# Fitting an antibody Fv to the toxin CcdB

The target is CcdB from Mesorhizobium, a toxin of the toxin–antitoxin type. The site combines two loop stretches, one charged and one mostly uncharged, with hydrophobic side chains on neighbouring strands.

Target sequence: MARYDVFAGRVEGSYLLDVQSDLLDDFKTRVVIPLLPITMTPPPMRKLHPILEINGRKLIMATHLIATVPAKELGESRLNITRHHDDIVAALDMLFQGF

Starting Fv: VH: EVQLVESGGGLVQPGGSLRLSCAASGFTFSRYVMNWVRQAPGKGLEWVGFIVEILESTTTEYSTSVKGRFTISRDNSKNTLYLQMNSLRAEDTAVYYCARLYKGVAFDFWGQGTLVTVSS VL: DIQMTQSPSSLSASVGDRVTITCRASSSVDAVHWYQQKPGKAPKLLIYDTSKLQSGVPSRFSGSGSGTDYTLTISSLQPEDFATYYCQQSYSLPWTFGQGTKLEIK

A model of the two together, with the target as the first chain:
């Protein structure tokens, strides 16, 4: 389990993005953000809700829905999106810092 | 074996209220975005709104024609979707369908609909 | 709002004909979905994500397109295919349908 791993979401058609630091891999919980099809969301807020293209699909990172889940409730990692680091960090900065 | 069954339609006066229900079976209801879609007599399809629960957060979205007047809710323990319609107008006359969102993109199962008639 | 405009609004055709129905979006969308509706019945999903056949849909149905221009094709019309067909976008809220294309037996 690694930072920016992507897991199946609880809602059909959605995913969960692990945003927790690898230094905290011992914890029994993970901090996750939903990745949603564009179809499931209101218009995205600039910077807070980046649109991430993953395997030809456009997903909205619903950063305001950040949550902690039990690590054992996450299934197998489907992929890792470290390549989107800059967009993910900018969204987290917007959530926590406002800029 | 997926089934969606709407109920609660009927005749109502302009300005009135009505609550529709949709009983779901044959699938894990809580995992799906659920929708209302309506069709005025002799007319095309109009999306009304959806409801979804994401990580204990409930999100609803509505078409501009019903926003502020209609409220979508769900009870996952009863596998039931609801539509509360207030301040009804003649243009709300339609068959109302509940529909399940498939793969996040399209409606794969529909109920048979319930007719709402708004008339003096 | 993205408007979906279907052409033609209605057509008459014979069994065995090849039929093409078009759907144009007022701005670019990623995909279009197609539904069949018979009188007194709920719509039935035929094609999702532009070209993917829903389970149980005959292979004579196909879809294609990109951007603003999409088509549904029935390669050899059967008696059970006489219905109204709707395209739909779910790319941008509010989700919208085309006005429908009524396909009638000649």
């Amino acid at each position: 389990m690694a930072r920016y791993d992507v897991f199946a979401g609880r809602v059909e058609g959605s995913y969960l993005l692990d945003v927790q630091s690898d230094l905290l891999d011992d914890f029994k919980t993970r901090v996750v953000i939903p990745l949603l099809p564009i179809t499931m969301t209101p218009p995205p807020m600039r910077k807070l809700h980046p649109i991430l293209e993953i395997n030809g699909r456009k997903l909205i990172m619903a950063t305001h829905l950040i949550a902690t889940v039990p690590a054992k409730e996450l299934g197998e990692s489907r992929l890792n999106i470290t390549r989107h680091h800059d967009d993910i960090v900018a969204a987290l900065d917007m959530l926590f810092q406002g800029f | 074996e997926v089934q969606l069954v709407e109920s609660g339609g009927g005749l109502v006066q302009p300005g009135g209220s009505l609550r529709l229900s949709c009983a779901a079976s044959g699938f894990t209801f809580s995992r799906y975005v659920m929708n209302w879609v309506r069709q005025a007599p002799g007319k095309g399809l109009e999306w009304v709104g959806f409801i979804v629960e994401i990580l204990e957060s409930t999100t609803t979205e509505y078409s501009t024609s019903v926003k502020g007047r209609f409220t979508i809710s769900r009870d996952n323990s009863k596998n039931t979707l609801y539509l509360q319609m207030n301040s009804l107008r003649a243009e709300d006359t339609a068959v109302y369908y509940c529909a399940r969102l498939y793969k996040g993109v399209a409606f794969d199962f529909w109920g048979q609909g319930t007719l709402v008639t708004v008339s003096s | 709002d993205i408007q979906m405009t279907q052409s033609p609004s209605s057509l008459s055709a014979s069994v065995g004909d090849r039929v093409t129905i078009t759907c144009r979006a007022s701005s670019s969308v990623d995909a279009v979905h197609w539904y069949q509706q018979k009188p007194g019945k709920a719509p039935k999903l035929l094609i999702y994500d532009t070209s993917k056949l829903q389970s149980g849909v005959p292979s004579r149905f196909s879809g294609s397109g990109s951007g603003t221009d999409y088509t549904l094709t029935i390669s050899s019309l059967q008696p059970e295919d006489f219905a109204t067909y709707y395209c739909q976008q779910s790319y941008s809220l509010p989700w919208t349908f085309g006005q429908g294309t009524k396909l009638e037996i000649k």

Binder residues carry H: for the heavy chain or L: for the light chain, and target residues have no prefix. Numbering is sequential along each chain. All structures, and all verdicts on binding, are computed rather than measured. Each mutant is made from, and compared with, the best design so far, called the working design.

## 1. H:R31A/H:F50Y

Problem. H:R31 in CDR-H1 lies against R10 and hydrogen-bonds to the backbone at R10 and E12. H:F50 in CDR-H2 rests on M40. Is predicted binding better after H:R31A/H:F50Y, or not?

Solution. It is far worse, and the model cannot place the mutant reliably. Alanine removes a long hydrogen-bonding side chain, while tyrosine adds a hydroxyl near a hydrophobic contact. Either could be responsible.

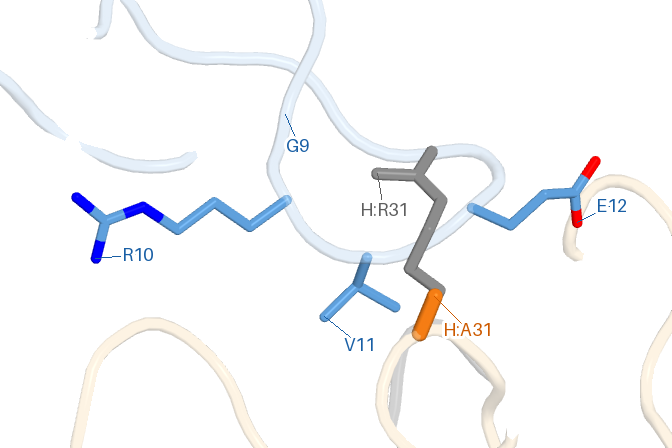
H:R31A is overlaid on the earlier pose near G9, R10, V11 and E12, with the old side chain gray, the new one orange and the target's residues blue. Each close-up shows one of several predicted models, with close polar atoms joined by dashes; the text follows the consensus of the predictions, so the two can differ.

## 2. L:A31W

Problem. L:A31 in CDR-L1 has no lasting contact with the target. Does L:A31W reduce predicted binding?

Solution. Yes, sharply, leaving no dependable binding geometry. The large indole may be hard to accommodate in these surroundings, though no contacts are available to show it.

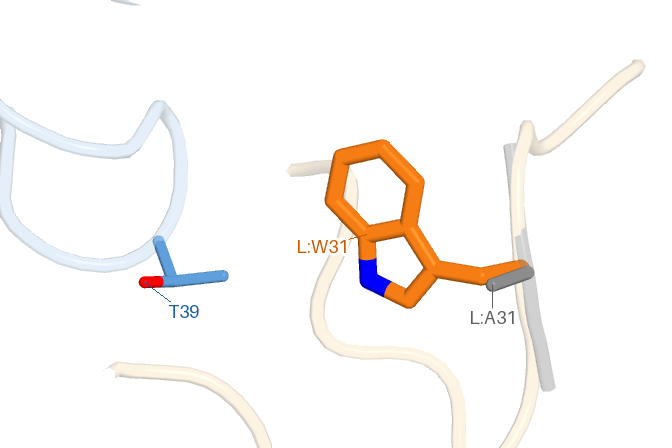
L:A31W is overlaid on the earlier pose near T39.

## 3. H:K103Y

Problem. H:K103 in CDR-H3 hydrogen-bonds through its backbone to E12. Is the H:K103Y mutant expected to lose affinity?

Solution. Yes, a large loss is predicted, and its placement becomes uncertain. Tyrosine could in principle keep a backbone bond, so the trouble may lie in exchanging a flexible, positive side chain for a rigid ring near an acidic residue.

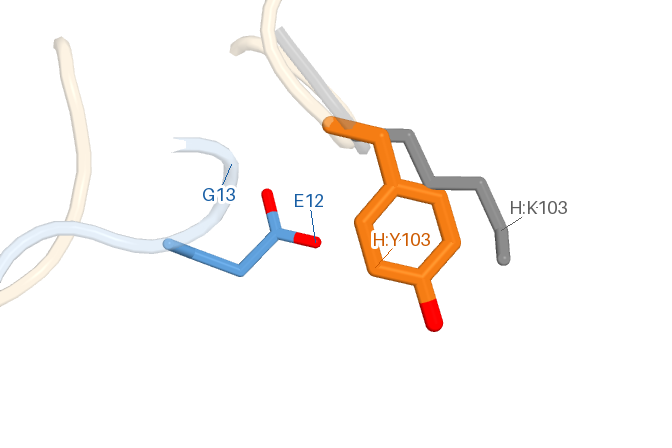
H:K103Y is overlaid on the earlier pose near E12 and G13.

## 4. H:E53G

Problem. H:E53 in CDR-H2 only grazes V11. How does H:E53G alter the modelled interaction?

Solution. The interaction is greatly diminished, with no trustworthy complex. So slight a contact does not explain this. Glycine may loosen the loop that presents H:I54 and H:L55 to the target's hydrophobic residues.

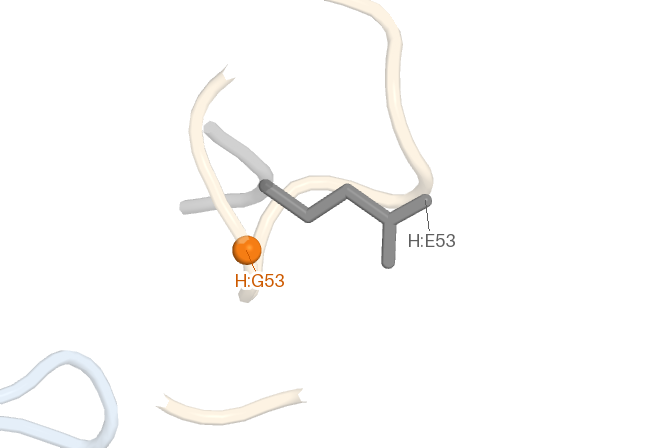
H:E53G is overlaid on the earlier pose, with no target residue close enough to draw.

## 5. H:Y32I

Problem. The ring of H:Y32 in CDR-H1 lies against E12. Is predicted binding better after H:Y32I?

Solution. No, it is much worse, and the model settles on no clear arrangement. A short, branched side chain probably cannot replace the broad face that tyrosine offers E12.

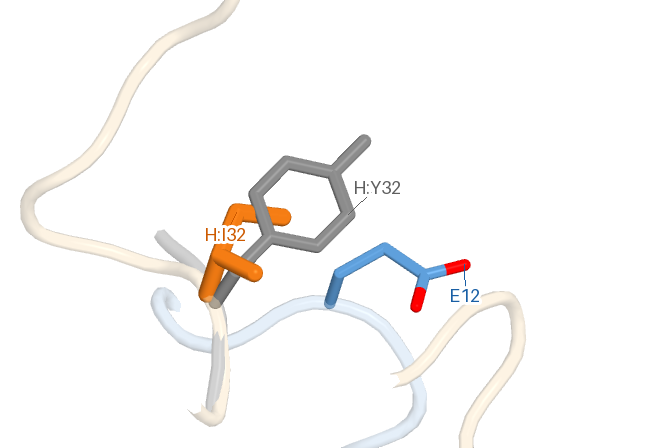
H:Y32I is overlaid on the earlier pose beside E12.

## 6. H:S57K/L:S90N

Problem. H:S57 in CDR-H2 brushes L65, and L:S90 in CDR-L3 sits against T39. Does H:S57K/L:S90N reduce predicted binding?

Solution. No, it increases it, and this mutant becomes the working design. H:K57 now makes a real contact with L65, plausibly through the hydrocarbon part of its long side chain. L:N90 keeps the T39 contact and remains polar, which suits threonine. Their separate contributions are unknown.

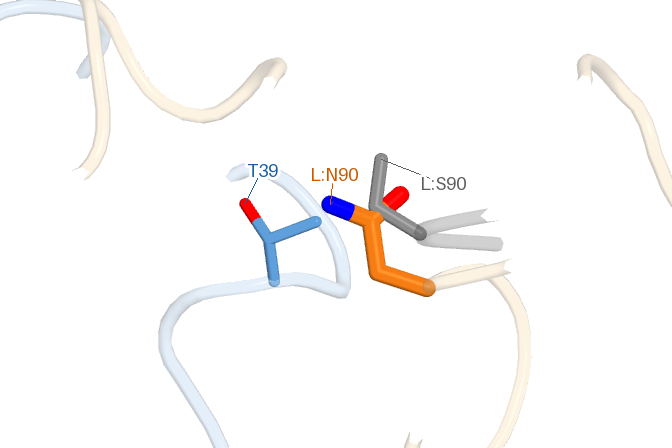
L:S90N is shown beside T39.

## 7. H:R31H/L:N90L

Problem. In the working design, H:R31 has a salt bridge and a backbone hydrogen bond with E12, while L:N90 meets T39. Is the H:R31H/L:N90L mutant expected to lose affinity?

Solution. Yes, heavily, and it cannot be placed with confidence. Histidine is shorter than arginine and mostly neutral, a poor partner for E12, and leucine removes a polar group beside T39. Both mutants lacking H:R31 fare badly, but each carries a second substitution.

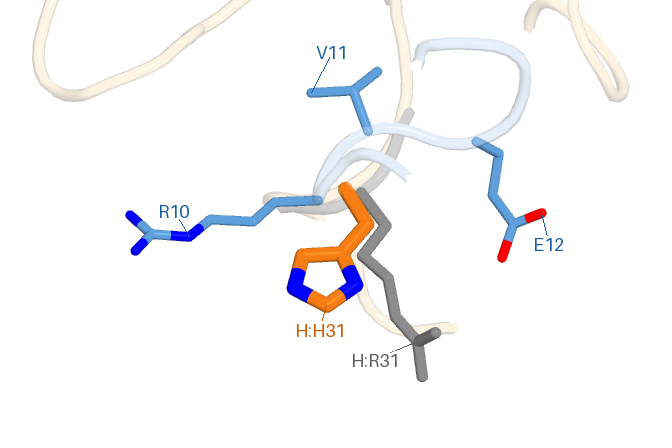
H:R31H is overlaid on the earlier pose near R10, V11 and E12.

## 8. H:K57N/H:K103L

Problem. H:K57 leans on L65, and H:K103 now only skims E12 and G13. How does H:K57N/H:K103L alter the modelled interaction?

Solution. It is much diminished, with no reliable pose. Asparagine may fall short of L65, and leucine, like tyrosine earlier, removes a positive charge near E12. The blame cannot be divided.

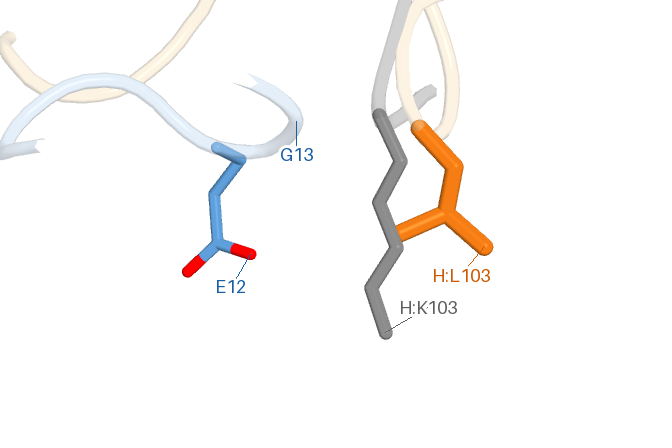
H:K103L is overlaid on the earlier pose near E12 and G13.

## 9. L:D30E/L:A31W

Problem. In CDR-L1, L:D30 forms a salt bridge with K58, while L:A31 still has no regular partner on the target. Is predicted binding better after L:D30E/L:A31W, or not?

Solution. Far better, and both substitutions join the working design. L:W31 lies against I38, a natural hydrophobic partner for an indole. L:E30 only grazes K58 here, and H:K103 gains contact with E12.

The same tryptophan fares badly in mutant 2. The longer glutamate next door, the intervening H:S57K/L:S90N, or both may let it fit. A substitution's effect can depend on the rest of the design.

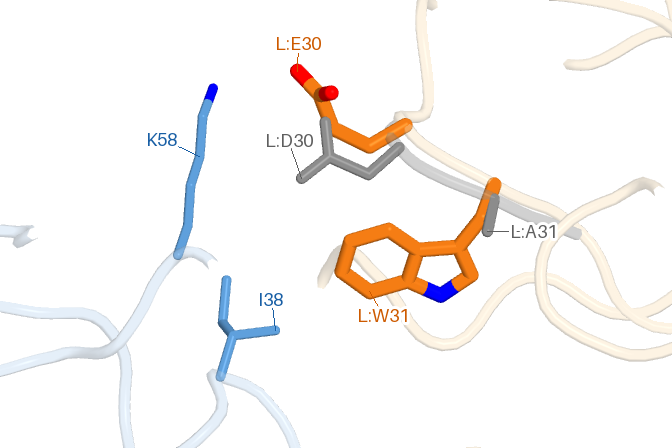
L:D30E/L:A31W is shown with I38 and K58.

## 10. H:Y32E

Problem. H:Y32 still rests against E12. Does H:Y32E reduce predicted binding?

Solution. Yes, greatly. H:E32 keeps the contact, but the aromatic ring is gone, as it is with isoleucine. Repulsion between the neighbouring carboxylates may add to the cost.

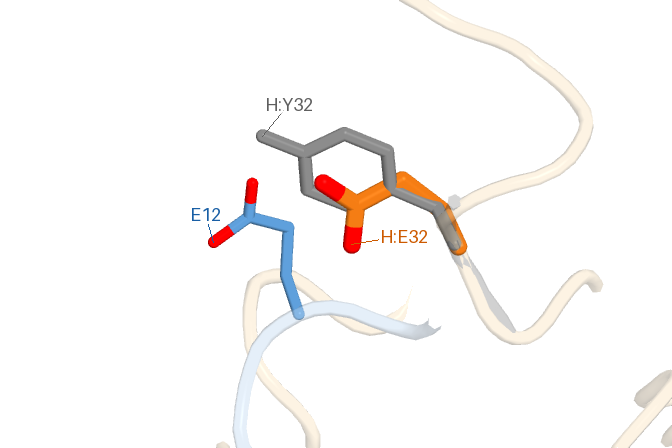
H:Y32E is shown beside E12.

## 11. H:L55V/H:L101R

Problem. H:L55 in CDR-H2 nestles against L16 and P34, and H:L101 in CDR-H3 lightly touches T39. Is the H:L55V/H:L101R mutant expected to lose affinity?

Solution. Yes, a great deal, and the modelled complex becomes unreliable. Valine may be too short to fill the hydrophobic patch, while arginine brings bulk and charge to a nonpolar position. Either could disturb the fit.

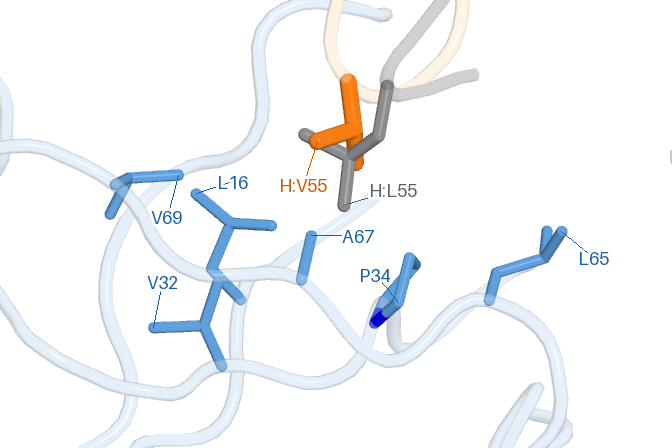
H:L55V is shown with L16, V32, P34, L65, A67 and V69.

## 12. H:Y32K

Problem. The working design retains H:Y32 against E12. How does H:Y32K alter the modelled interaction?

Solution. It is strongly diminished, even though H:K32 keeps the contact and adds a salt bridge to E12. Elsewhere, H:F50 loses T39, H:I54 loses V11 and H:T59 loses P42. Hydrophobic, acidic and basic replacements all fare badly here, suggesting that tyrosine's shape helps seat the heavy chain and matters more than charge pairing.

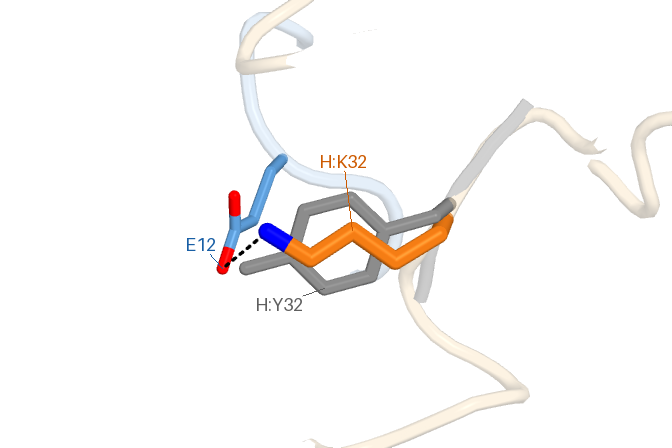
H:Y32K is shown beside E12.

## 13. L:L93Q

Problem. L:L93 in CDR-L3 makes only glancing contact with T41, P42 and P43. Is predicted binding better after L:L93Q?

Solution. Better, yes, and the substitution is carried forward. L:Q93 hydrogen-bonds to the backbone of T41. Its amide probably satisfies a backbone group that leucine cannot pair with, turning a loose contact into a specific one.

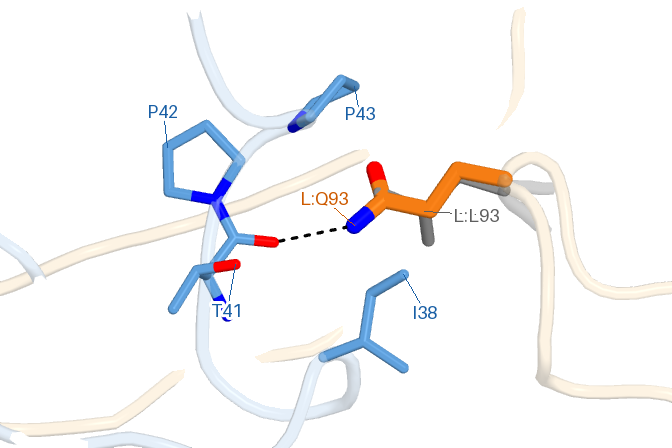
L:L93Q is shown with I38, T41, P42 and P43.

## 14. H:E56A

Problem. H:E56 in CDR-H2 makes no persistent contact with the target. Does H:E56A reduce predicted binding?

Solution. No, it holds about level, and the working design stays as it is. H:A56 also stays clear of the target, so this side chain probably contributes little.

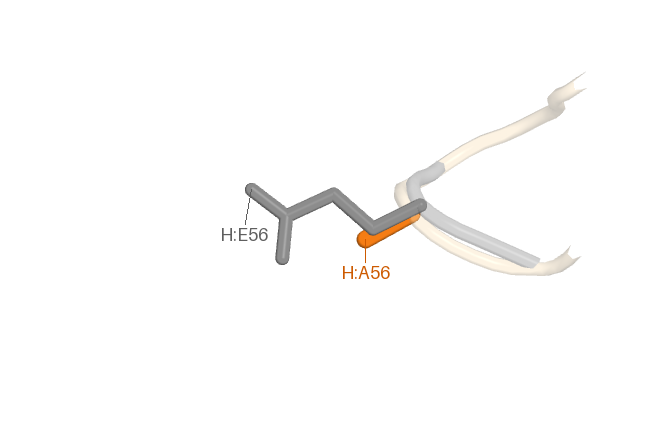
H:E56A is shown, with no target residue near enough to draw.

## 15. H:F50L/H:V52L

Problem. In CDR-H2, H:F50 spans T39, M40 and T41, and H:V52 meets V11. Is the H:F50L/H:V52L mutant expected to lose affinity?

Solution. Yes, the predicted loss is large. H:L50 merely brushes T39, and H:L52 contacts M40 instead of V11. H:T59 and H:E61 lose P42, and the L:Q93 hydrogen bond disappears. Both substitutions preserve hydrophobicity, so altered shape probably shifts the fit against this loop, though neither is tested alone.

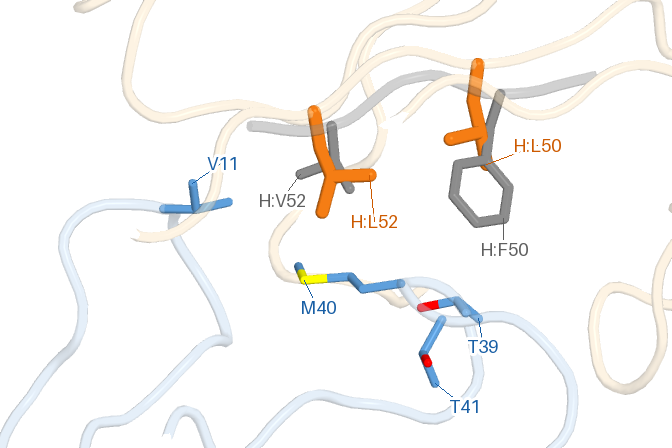
H:F50L/H:V52L is shown with V11, T39, M40 and T41.

## What the predictions favor

The best design overall is mutant 13, which carries H:S57K/L:D30E/L:A31W/L:S90N/L:L93Q. It is predicted to bind far better than the starting Fv, with a confidently modelled interface in which L:E30 does form a salt bridge with K58.

Final Fv: VH: EVQLVESGGGLVQPGGSLRLSCAASGFTFSRYVMNWVRQAPGKGLEWVGFIVEILEKTTTEYSTSVKGRFTISRDNSKNTLYLQMNSLRAEDTAVYYCARLYKGVAFDFWGQGTLVTVSS VL: DIQMTQSPSSLSASVGDRVTITCRASSSVEWVHWYQQKPGKAPKLLIYDTSKLQSGVPSRFSGSGSGTDYTLTISSLQPEDFATYYCQQNYSQPWTFGQGTKLEIK

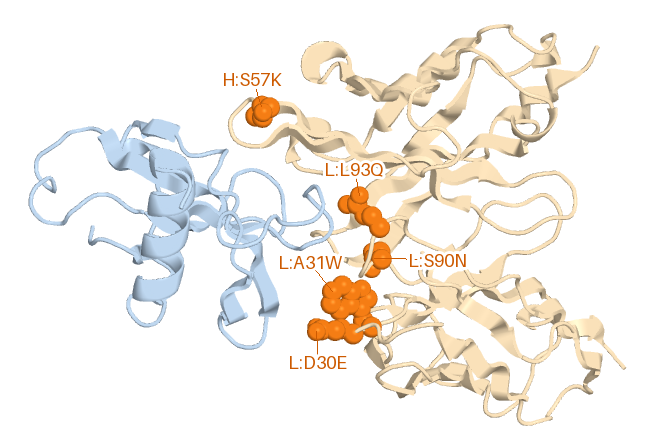
The whole final complex shows the target in pale blue and the binder in pale orange, with side chains that differ from the start as orange spheres.

Around R10 and E12, the predictions favor the tyrosine ring at H:Y32, flanked by the long, positive H:R31 and H:K103. Along V11, L16, P34, L36, L65 and A67, they favor well-fitted aliphatic side chains at H:V52, H:I54 and H:L55, with H:K57 reaching L65.

The loop from I38 to P42 takes aromatic cover from H:F50, L:W95 and, in this background, L:W31. It also takes polar partners: L:N90 and the H:G104 backbone at T39, and L:Q93 at the T41 backbone. An acidic L:E30 complements K58. Support is clearest for H:Y32, H:K103 and L:Q93, each tested alone; the other preferences rest on combined substitutions or on contacts.

The predictions argue against trading the H:Y32 ring for a charge pair, removing positive charge near E12, reshaping the hydrophobic residues of CDR-H2, and putting glycine in place of H:E53, however little that residue touches the target.